# Side-chain replacements in a minibinder against a cytochrome

The target is a cytochrome from Enterobacteriaceae, possibly a single domain of the full protein. Its binding site spans several helices, a charged loop and an exposed strand.

Target sequence: MTNETKPLTDFDQMMKDLSAENKPVEFGKYTFYVRPMTVAEYNIHTENDDKLSRDEETIFRCTMNKDGSQMFTNIEQVKLLNVQLRRVLIGNIAHLTLYIDPAVFEKK

Starting sequence of the 83-residue minibinder: SERRRRRRRVIRRIVRYVKDLIENPDKNILLAIHFDSQEAAQELKDALGELLGDDVPDADVQKNPDGNEVFVPIEIYRRRRRR

Folding the sequences together gives this model.
Amino acid sequence: MTNETKPLTDFDQMMKDLSAENKPVEFGKYTFYVRPMTVAEYNIHTENDDKLSRDEETIFRCTMNKDGSQMFTNIEQVKLLNVQLRRVLIGNIAHLTLYIDPAVFEKK
Amino acid sequence: SERRRRRRRVIRRIVRYVKDLIENPDKNILLAIHFDSQEAAQELKDALGELLGDDVPDADVQKNPDGNEVFVPIEIYRRRRRR
Repeated sequence: MTNETKPLTDFDQMMKDLSAENKPVEFGKYTFYVRPMTVAEYNIHTENDDKLSRDEETIFRCTMNKDGSQMFTNIEQVKLLNVQLRRVLIGNIAHLTLYIDPAVFEKK
Repeated sequence: SERRRRRRRVIRRIVRYVKDLIENPDKNILLAIHFDSQEAAQELKDALGELLGDDVPDADVQKNPDGNEVFVPIEIYRRRRRR
């Protein structure tokens, strides 16, 4: 049995701080919280050719409770979401992960 | 007006960019185009449908609850060809 409390590293503290900034997403009277994908998660998403599971897995990983814990404990819960809520969640995750400002196209 | 001409030019460049991604996909892609107005975002969605037809990516106009961020999420599916 170990009695040691592991100290937080700088990396651990950074990840905790980033989790606290999860973005609220409103859907009707409900509020959901989302985070961006990590690089590793984006690579998993972009290599998944299954149109059904691709978004479901990303929603599963990136939808959080307000306290930063993962909202869904089972991917089957994501399959029960209505179509519009799925679109809202994946859209907000996309915007947090990789967005393009149209201004980059003005110089071309 | 000058503002409308500039916006339409930018939107057509974005559509060209999306078309290039669709035609030569190495990976599936998920991204979003950020806008400062719902009108501009809707114009992009309409232009994607008009210019790309059946190849239209799954695009939608979204905004956060405060209305300060308007964006168009775009998901592009790679087409796999076997030899």

All structures and binding outcomes here are computed predictions, and none is measured experimentally. In the starting model, the binder's first strand pairs with target Leu98 and Ile100, and its first helix covers target Pro102 and Phe105. Its loops and other strands reach target Thr46, Arg54, Arg87 and their neighbours. Each variant is compared with the parent sequence, meaning the best design up to that point.

## 1. N28W+I29V

The N28W+I29V variant is predicted to bind far less strongly. In the parent, binder loop residue Asn28 hydrogen-bonds to target Asp49 and Arg54 and to the backbone of Thr46 and Asn48, while Ile29 in the first strand only grazes target Tyr42. The variant has no reliable placement. Bulky tryptophan probably cannot reproduce the compact polar network, although the replacements are not tested separately.

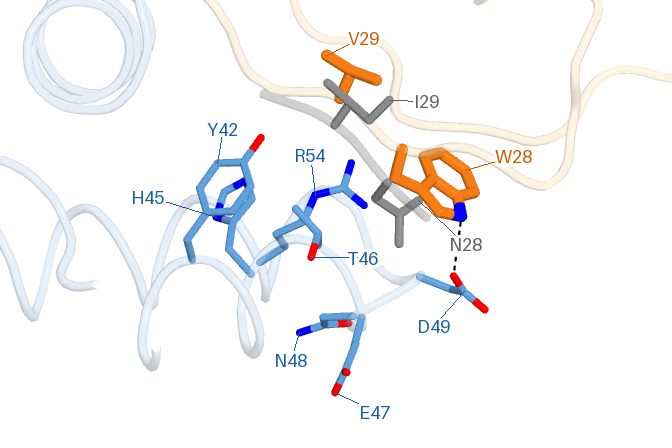
N28W+I29V near target Tyr42, Thr46, Asp49 and Arg54, with old side chains gray, new ones orange and target residues blue. Dashes in these pictures mark polar contacts in a single prediction; only those that persist from model to model count as bonds in the text.

## 2. E75Q+Y77Q

Following E75Q+Y77Q, the binder is expected to bind more tightly. Glu75, in its third strand, hydrogen-bonds to target His45 and forms a salt bridge with Arg54, but lies near the negative Asp55. Neutral Gln75 hydrogen-bonds to both Arg54 and Asp55 and rests against Lys51. In the adjoining binder loop, Gln77 exchanges tyrosine's packing against target Lys51 and Arg54 for hydrogen bonds to Arg54 and the Asp49 backbone.

Salt bridges also appear from binder Arg6 to target Glu106 and from binder Asp58 to target Lys51. Relief of charge repulsion and better polar pairing may both contribute. This variant becomes the parent sequence.

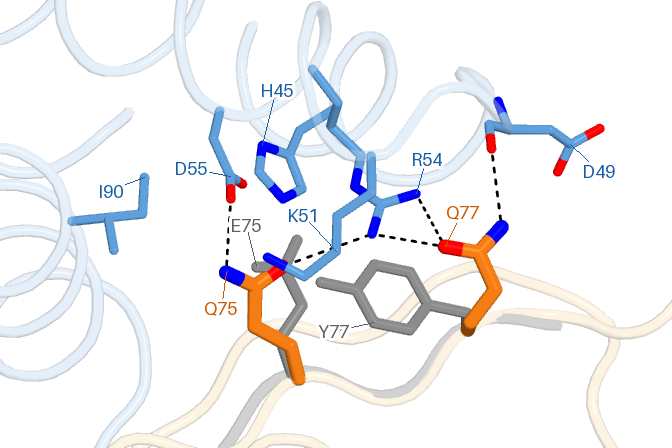
E75Q+Y77Q among target His45, Asp49, Lys51, Arg54 and Asp55.

## 3. L31H+Q62K

If L31H+Q62K is introduced, the prediction is a large impairment of binding. Binder Leu31, in the first strand, lies against target Leu98 and Ile100, and Gln62, in the second, hydrogen-bonds to the target Arg87 backbone. No dependable complex emerges for the variant. Histidine may be too polar for the hydrophobic patch, and lysine may be unwelcome beside an arginine.

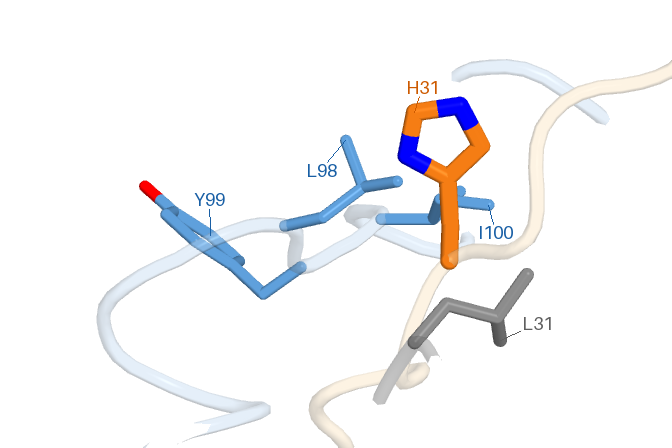
L31H overlaid on the parent pose, beside target Leu98, Tyr99 and Ile100.

## 4. R6M+E69Q

The modelled interface of R6M+E69Q is much worse than the parent's, and its geometry is uncertain. Methionine cannot keep the salt bridge from binder helix residue Arg6 to target Glu106. Glu69, in the binder's third strand, has only marginal contact with target Lys23 and His95. Lost charge attraction may matter, but these peripheral contacts do not readily explain so large a drop.

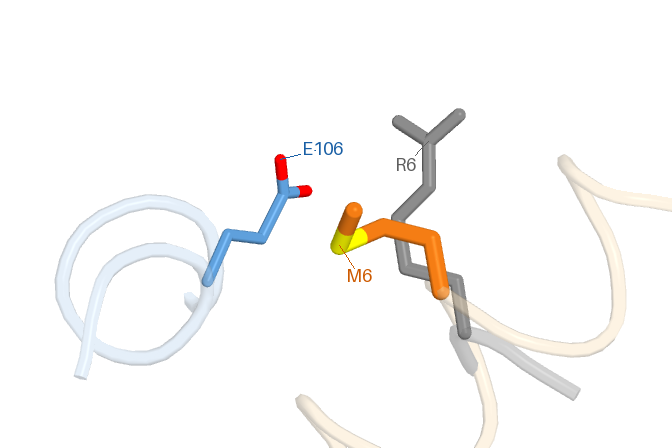
R6M overlaid on the parent pose, beside target Glu106.

## 5. A32I+I33L

The prediction is that A32I+I33L greatly weakens binding. In the binder's first strand, Ala32 fits against target Ala94 and His95, and Ile33 against Ile100 and Pro102. The variant keeps the strand pairing but docks differently: Ile32 meets target Tyr42, Thr97 and Tyr99, and Leu33 retains only Ile100. The shift suggests that the space around alanine is too tight for a branched side chain, though Leu33 may contribute.

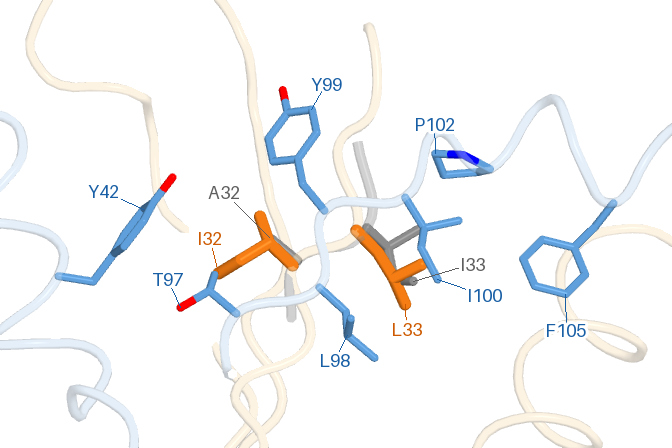
A32I+I33L with the old binder overlaid on the new pose, near target Tyr42, Thr97, Tyr99 and Ile100.

## 6. R13Q+D60E

The R13Q+D60E variant is predicted to bind about as strongly as the parent sequence, which is retained. In the binder helix, Gln13 loses arginine's hydrogen bond to the target Phe105 backbone but still leans on that residue. Binder loop residue Glu60 preserves aspartate's salt bridge with target Arg87 and adds a hydrogen bond to Gln84. Conserved packing and charge plausibly explain the tolerance.

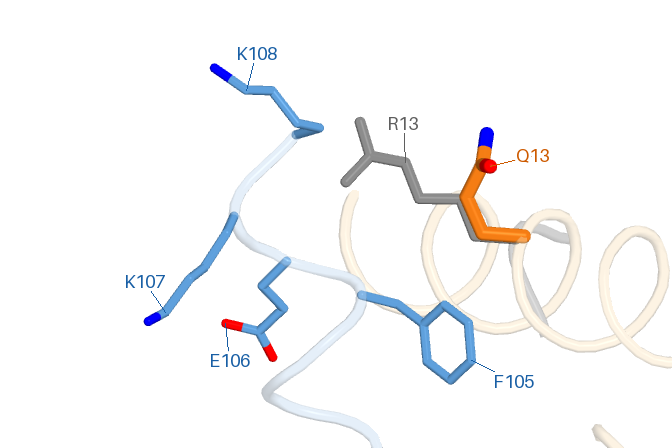
R13Q beside target Phe105, Glu106, Lys107 and Lys108.

## 7. R13G+Q62L

Following R13G+Q62L, the binder is expected to bind far less tightly, and it cannot be placed reliably. Glycine removes the binder side chain covering target Phe105 and tends to destabilize helices. Leucine lacks the amide with which binder Gln62 bonds to the target Arg87 backbone. Either loss could be responsible.

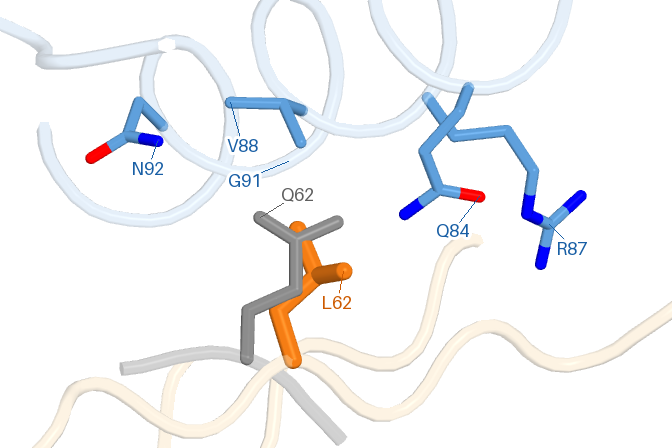
Q62L overlaid on the parent pose, near target Arg87, Val88 and Gly91.

## 8. Q77R+R80W

With Q77R+R80W, the computed result is impaired binding. Both positions lie in the binder's terminal loop. Arg77 gives up glutamine's hydrogen bonds to target Asp49 and Arg54 and only brushes Lys51 and Arg54, whose positive charges may repel it. Binder Arg80 is marginally in contact with target Glu47 and Asp49, and Trp80 finds no lasting partner. The salt bridge from binder Arg6 to target Glu106 also disappears.

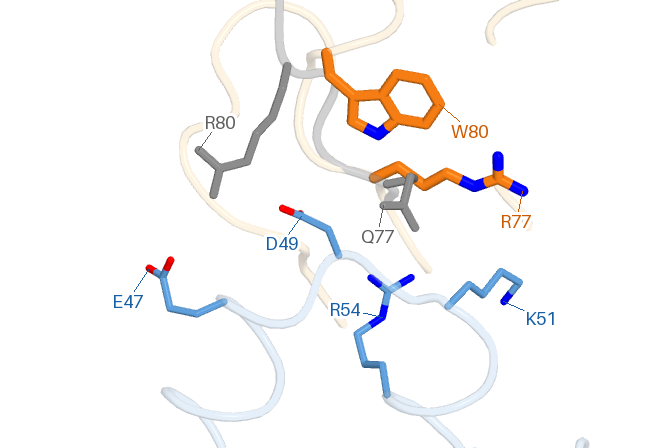
Q77R+R80W near target Glu47, Asp49, Lys51 and Arg54.

## 9. Q62S+Q77Y

The predicted interface of Q62S+Q77Y is far worse than the parent's. Binder Ser62 loses the bond to the target Arg87 backbone, presumably because it is too short. Binder Tyr77 returns to packing against target Lys51 and Arg54 in place of glutamine's hydrogen bonds. The salt bridges gained in variant 2 vanish as well, so the decline may reflect several polar losses together.

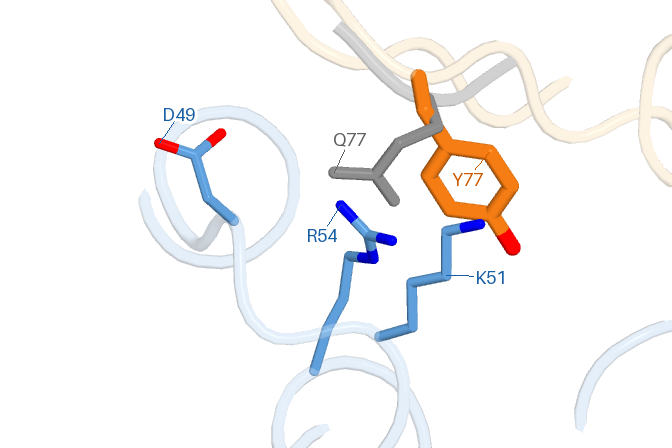
Q77Y beside target Asp49, Lys51 and Arg54.

## 10. R13K+N28Q

The expectation is that R13K+N28Q sharply weakens binding. Both replacements are conservative, yet no well-defined complex results. Binder Arg13, which contacts target Phe105, accepts glutamine in variant 6, so suspicion falls more on position 28. An extra methylene there could move the amide out of register with target Thr46, Asn48, Asp49 and Arg54.

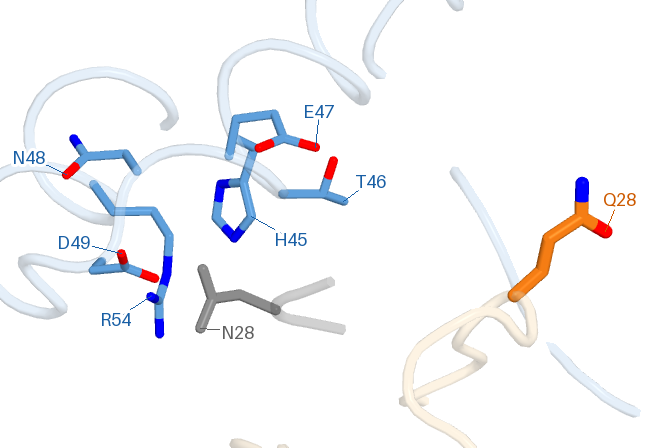
N28Q overlaid on the parent pose, among target Thr46, Asn48, Asp49 and Arg54.

## 11. K27Q+L31Q

The K27Q+L31Q variant is predicted to bind much less strongly, with no trustworthy docking. In the parent, binder loop residue Lys27 rests on target Thr46, and Leu31 on target Leu98 and Ile100. As in variant 3, a polar group facing those hydrophobic side chains is a plausible cause, though the loss of Lys27 may add to it.

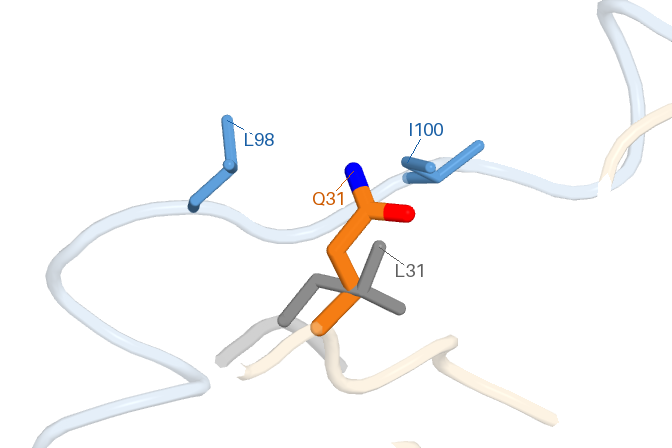
L31Q overlaid on the parent pose, beside target Leu98 and Ile100.

## 12. K27N+N28Y

Following K27N+N28Y, modelled binding is far weaker and the binder's position is unresolved. Both replacements alter the binder loop that holds target Thr46. A tyrosine ring seems poorly suited to the short hydrogen bonds of Asn28, consistent with the tryptophan and glutamine variants, although each carries another replacement.

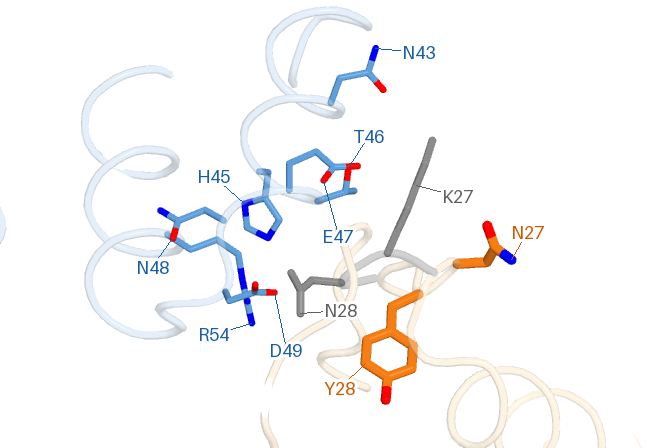
K27N+N28Y overlaid on the parent pose, near target Thr46, Asn48, Asp49 and Arg54.

## 13. L30T+Q62Y

If L30T+Q62Y is introduced, binding is predicted to suffer severely. Leu30, in the binder's first strand, nestles against target His45, Ile90 and Ala94 while its backbone hydrogen-bonds to Tyr42. The variant yields no credible arrangement. Threonine may underfill this largely nonpolar recess, and tyrosine is unlikely to reproduce the bond from binder Gln62 to target Arg87.

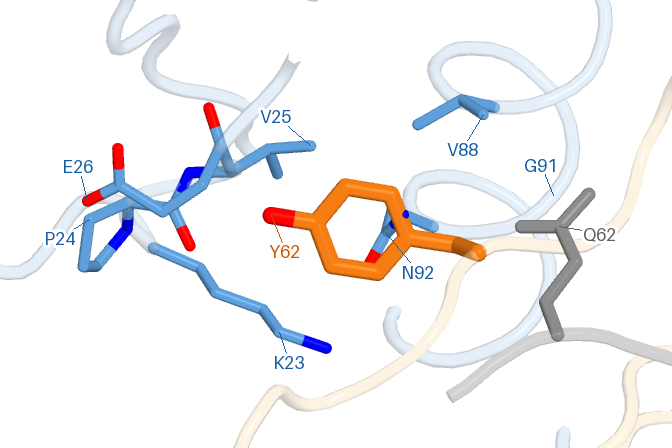
Q62Y overlaid on the parent pose, near target Lys23, Glu26, Val88 and Asn92.

## 14. I14Y+D58Y

The computed interface of I14Y+D58Y is much poorer than the parent's, leaving the new contacts uncertain. Binder helix residue Ile14 touches target Phe105, and loop residue Asp58 forms salt bridges with target Lys51 and Arg87. Tyrosine removes the charge at position 58 and may crowd position 14; the effects cannot be separated.

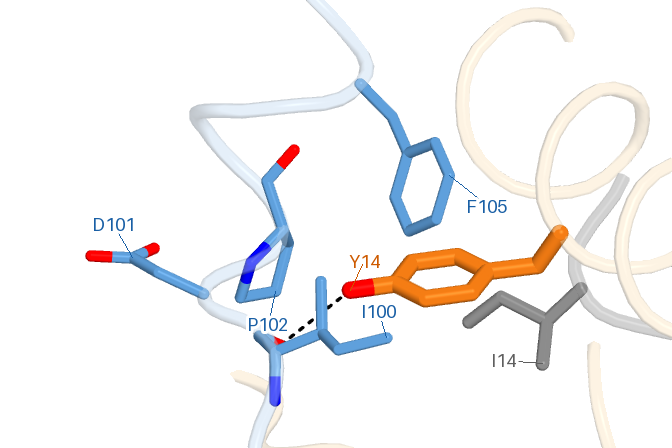
I14Y near target Ile100, Pro102 and Phe105.

## 15. H34P+P65E

The prediction is that H34P+P65E strengthens binding. His34, in the binder's first strand, hydrogen-bonds to target His95, touches Tyr99 and pairs with the Ile100 backbone. Pro34 gives up those hydrogen bonds and sits against Tyr99, Asp101 and Pro102, while binder Leu31 and Ile33 lose contact with target Ile100. In a binder loop, Glu65 meets target Glu26 more fully than proline does, despite their like charges.

The contacts do not clearly explain the gain. Proline may fix the strand in a favorable shape, but its effect is not isolated. This variant becomes the parent sequence.

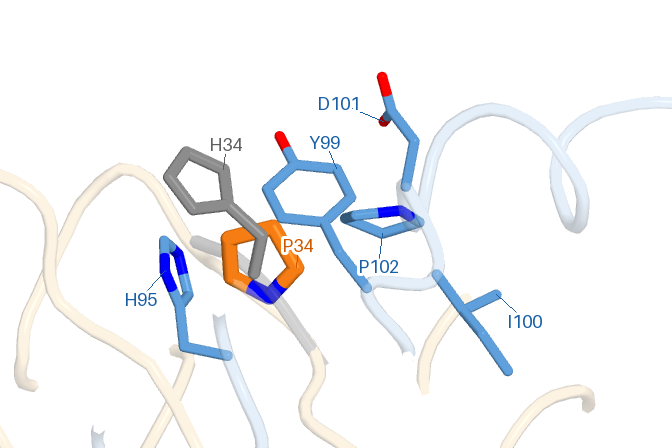
H34P among target His95, Tyr99, Ile100, Asp101 and Pro102.

## 16. Y17F+N68G

The Y17F+N68G variant is predicted to bind far less strongly than the new parent and has no reliable placement. Binder helix residue Tyr17 covers target Ile100 and Phe105, whereas Asn68 in the third strand has no persistent target contact. Phenylalanine keeps the ring, so the contacts offer little explanation. The missing hydroxyl or a strand loosened by glycine could be involved.

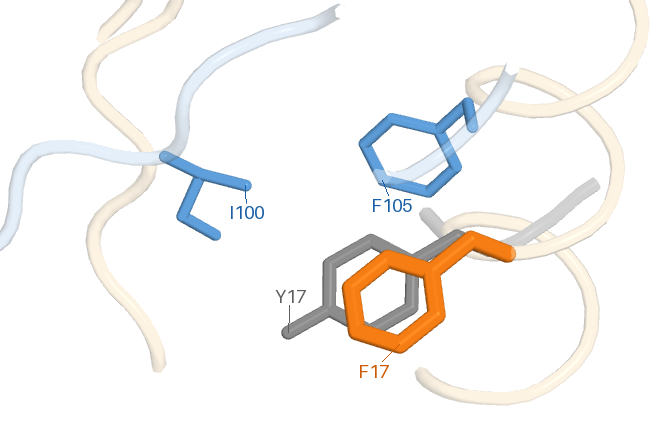
Y17F overlaid on the parent pose, beside target Ile100 and Phe105.

## 17. L31F+D66A

Following L31F+D66A, the binder is expected to bind about as tightly, and the parent sequence is kept. Binder Phe31 reaches target Leu98 and Ile100, where leucine now reaches only Leu98. In the binder loop, Ala66 replaces an unengaged aspartate and settles against target Pro24 and Glu26, while Glu65 loses its contact with Glu26. The rearrangement brings no clear benefit but supports a hydrophobic preference at position 31.

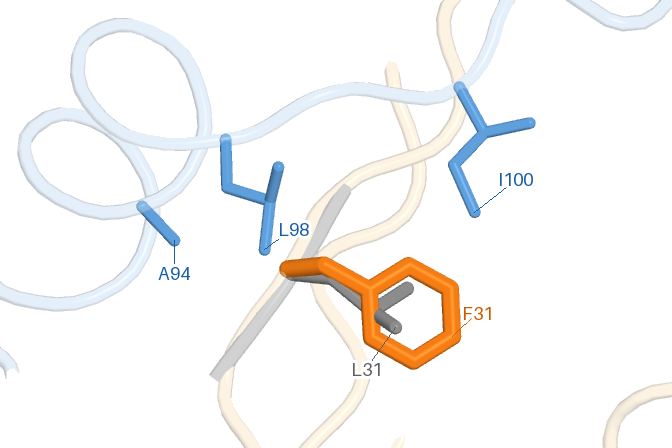
L31F beside target Ala94, Leu98 and Ile100.

## 18. Q62L+G67T

With Q62L+G67T, the predicted outcome is a large impairment, without a dependable bound structure. Leucine again cannot supply the side-chain hydrogen bond from binder Gln62 to the target Arg87 backbone. Binder Gly67 makes no stable target contact, but threonine could strain its loop, since glycine allows unusual backbone angles.

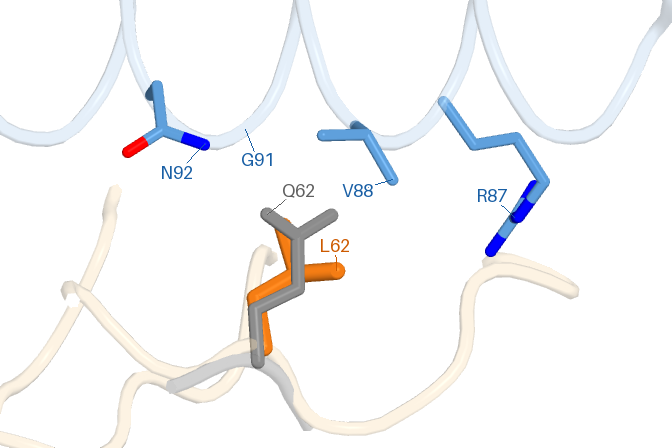
Q62L overlaid on the parent pose, near target Arg87, Val88, Gly91 and Asn92.

## 19. V10Y+D66F

The modelled interface of V10Y+D66F is far worse than the parent's, and the docking is uncertain. Binder helix residue Val10 fits among target Pro102, Phe105 and Glu106, where tyrosine may be too large. Binder Asp66 has no lasting contact and accepts alanine in variant 17, although phenylalanine could impose its own cost.

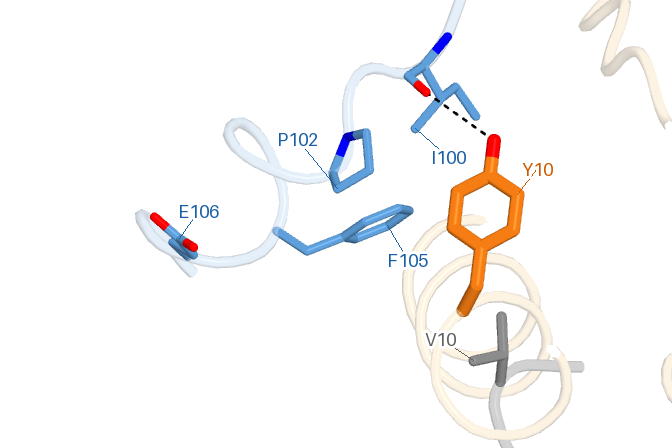
V10Y near target Ile100, Pro102, Phe105 and Glu106.

## Final design

The best design is variant 15, which carries E75Q+Y77Q and H34P+P65E. It is predicted to bind better than the starting design, and its interface is modelled with confidence.

Final sequence: SERRRRRRRVIRRIVRYVKDLIENPDKNILLAIPFDSQEAAQELKDALGELLGDDVPDADVQKNEDGNEVFVPIQIQRRRRRR

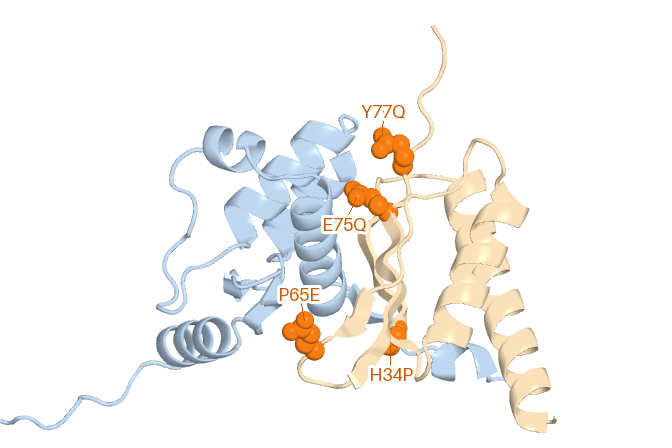
The final complex, with the target pale blue, the binder pale orange and the side chains that differ from the start as orange spheres.

## What the target favors

Because all replacements come in pairs, preferences at single positions are inferences. The predictions favor a binder strand paired with target Leu98 and Ile100, with leucine at binder position 30, leucine or phenylalanine at 31, a small alanine at 32 and isoleucine at 33. Proline at 34 is favored together with glutamate at 65. On the binder helix, compact Val10 and Ile14 and aromatic Tyr17 cover the target's Ile100, Pro102 and Phe105 surface, with arginine or glutamine at 13 alongside.

The polar contacts appear to need precise length and charge. The predictions favor binder Asn28 against the target segment from Thr46 to Asp49, binder Gln62 at the target Arg87 backbone, and acidic residues at binder positions 58 and 60 near that arginine. Where the target mixes charges at Asp49, Lys51, Arg54 and Asp55, neutral glutamines at binder positions 75 and 77 fare best.

The changes to avoid are those that accompany large predicted losses: replacing Asn28 or Gln62, putting polar residues at 30 or 31, and adding bulk at 10, 14 or 32. The R6M+E69Q and Y17F+N68G variants also argue against assuming that mild or peripheral replacements are harmless.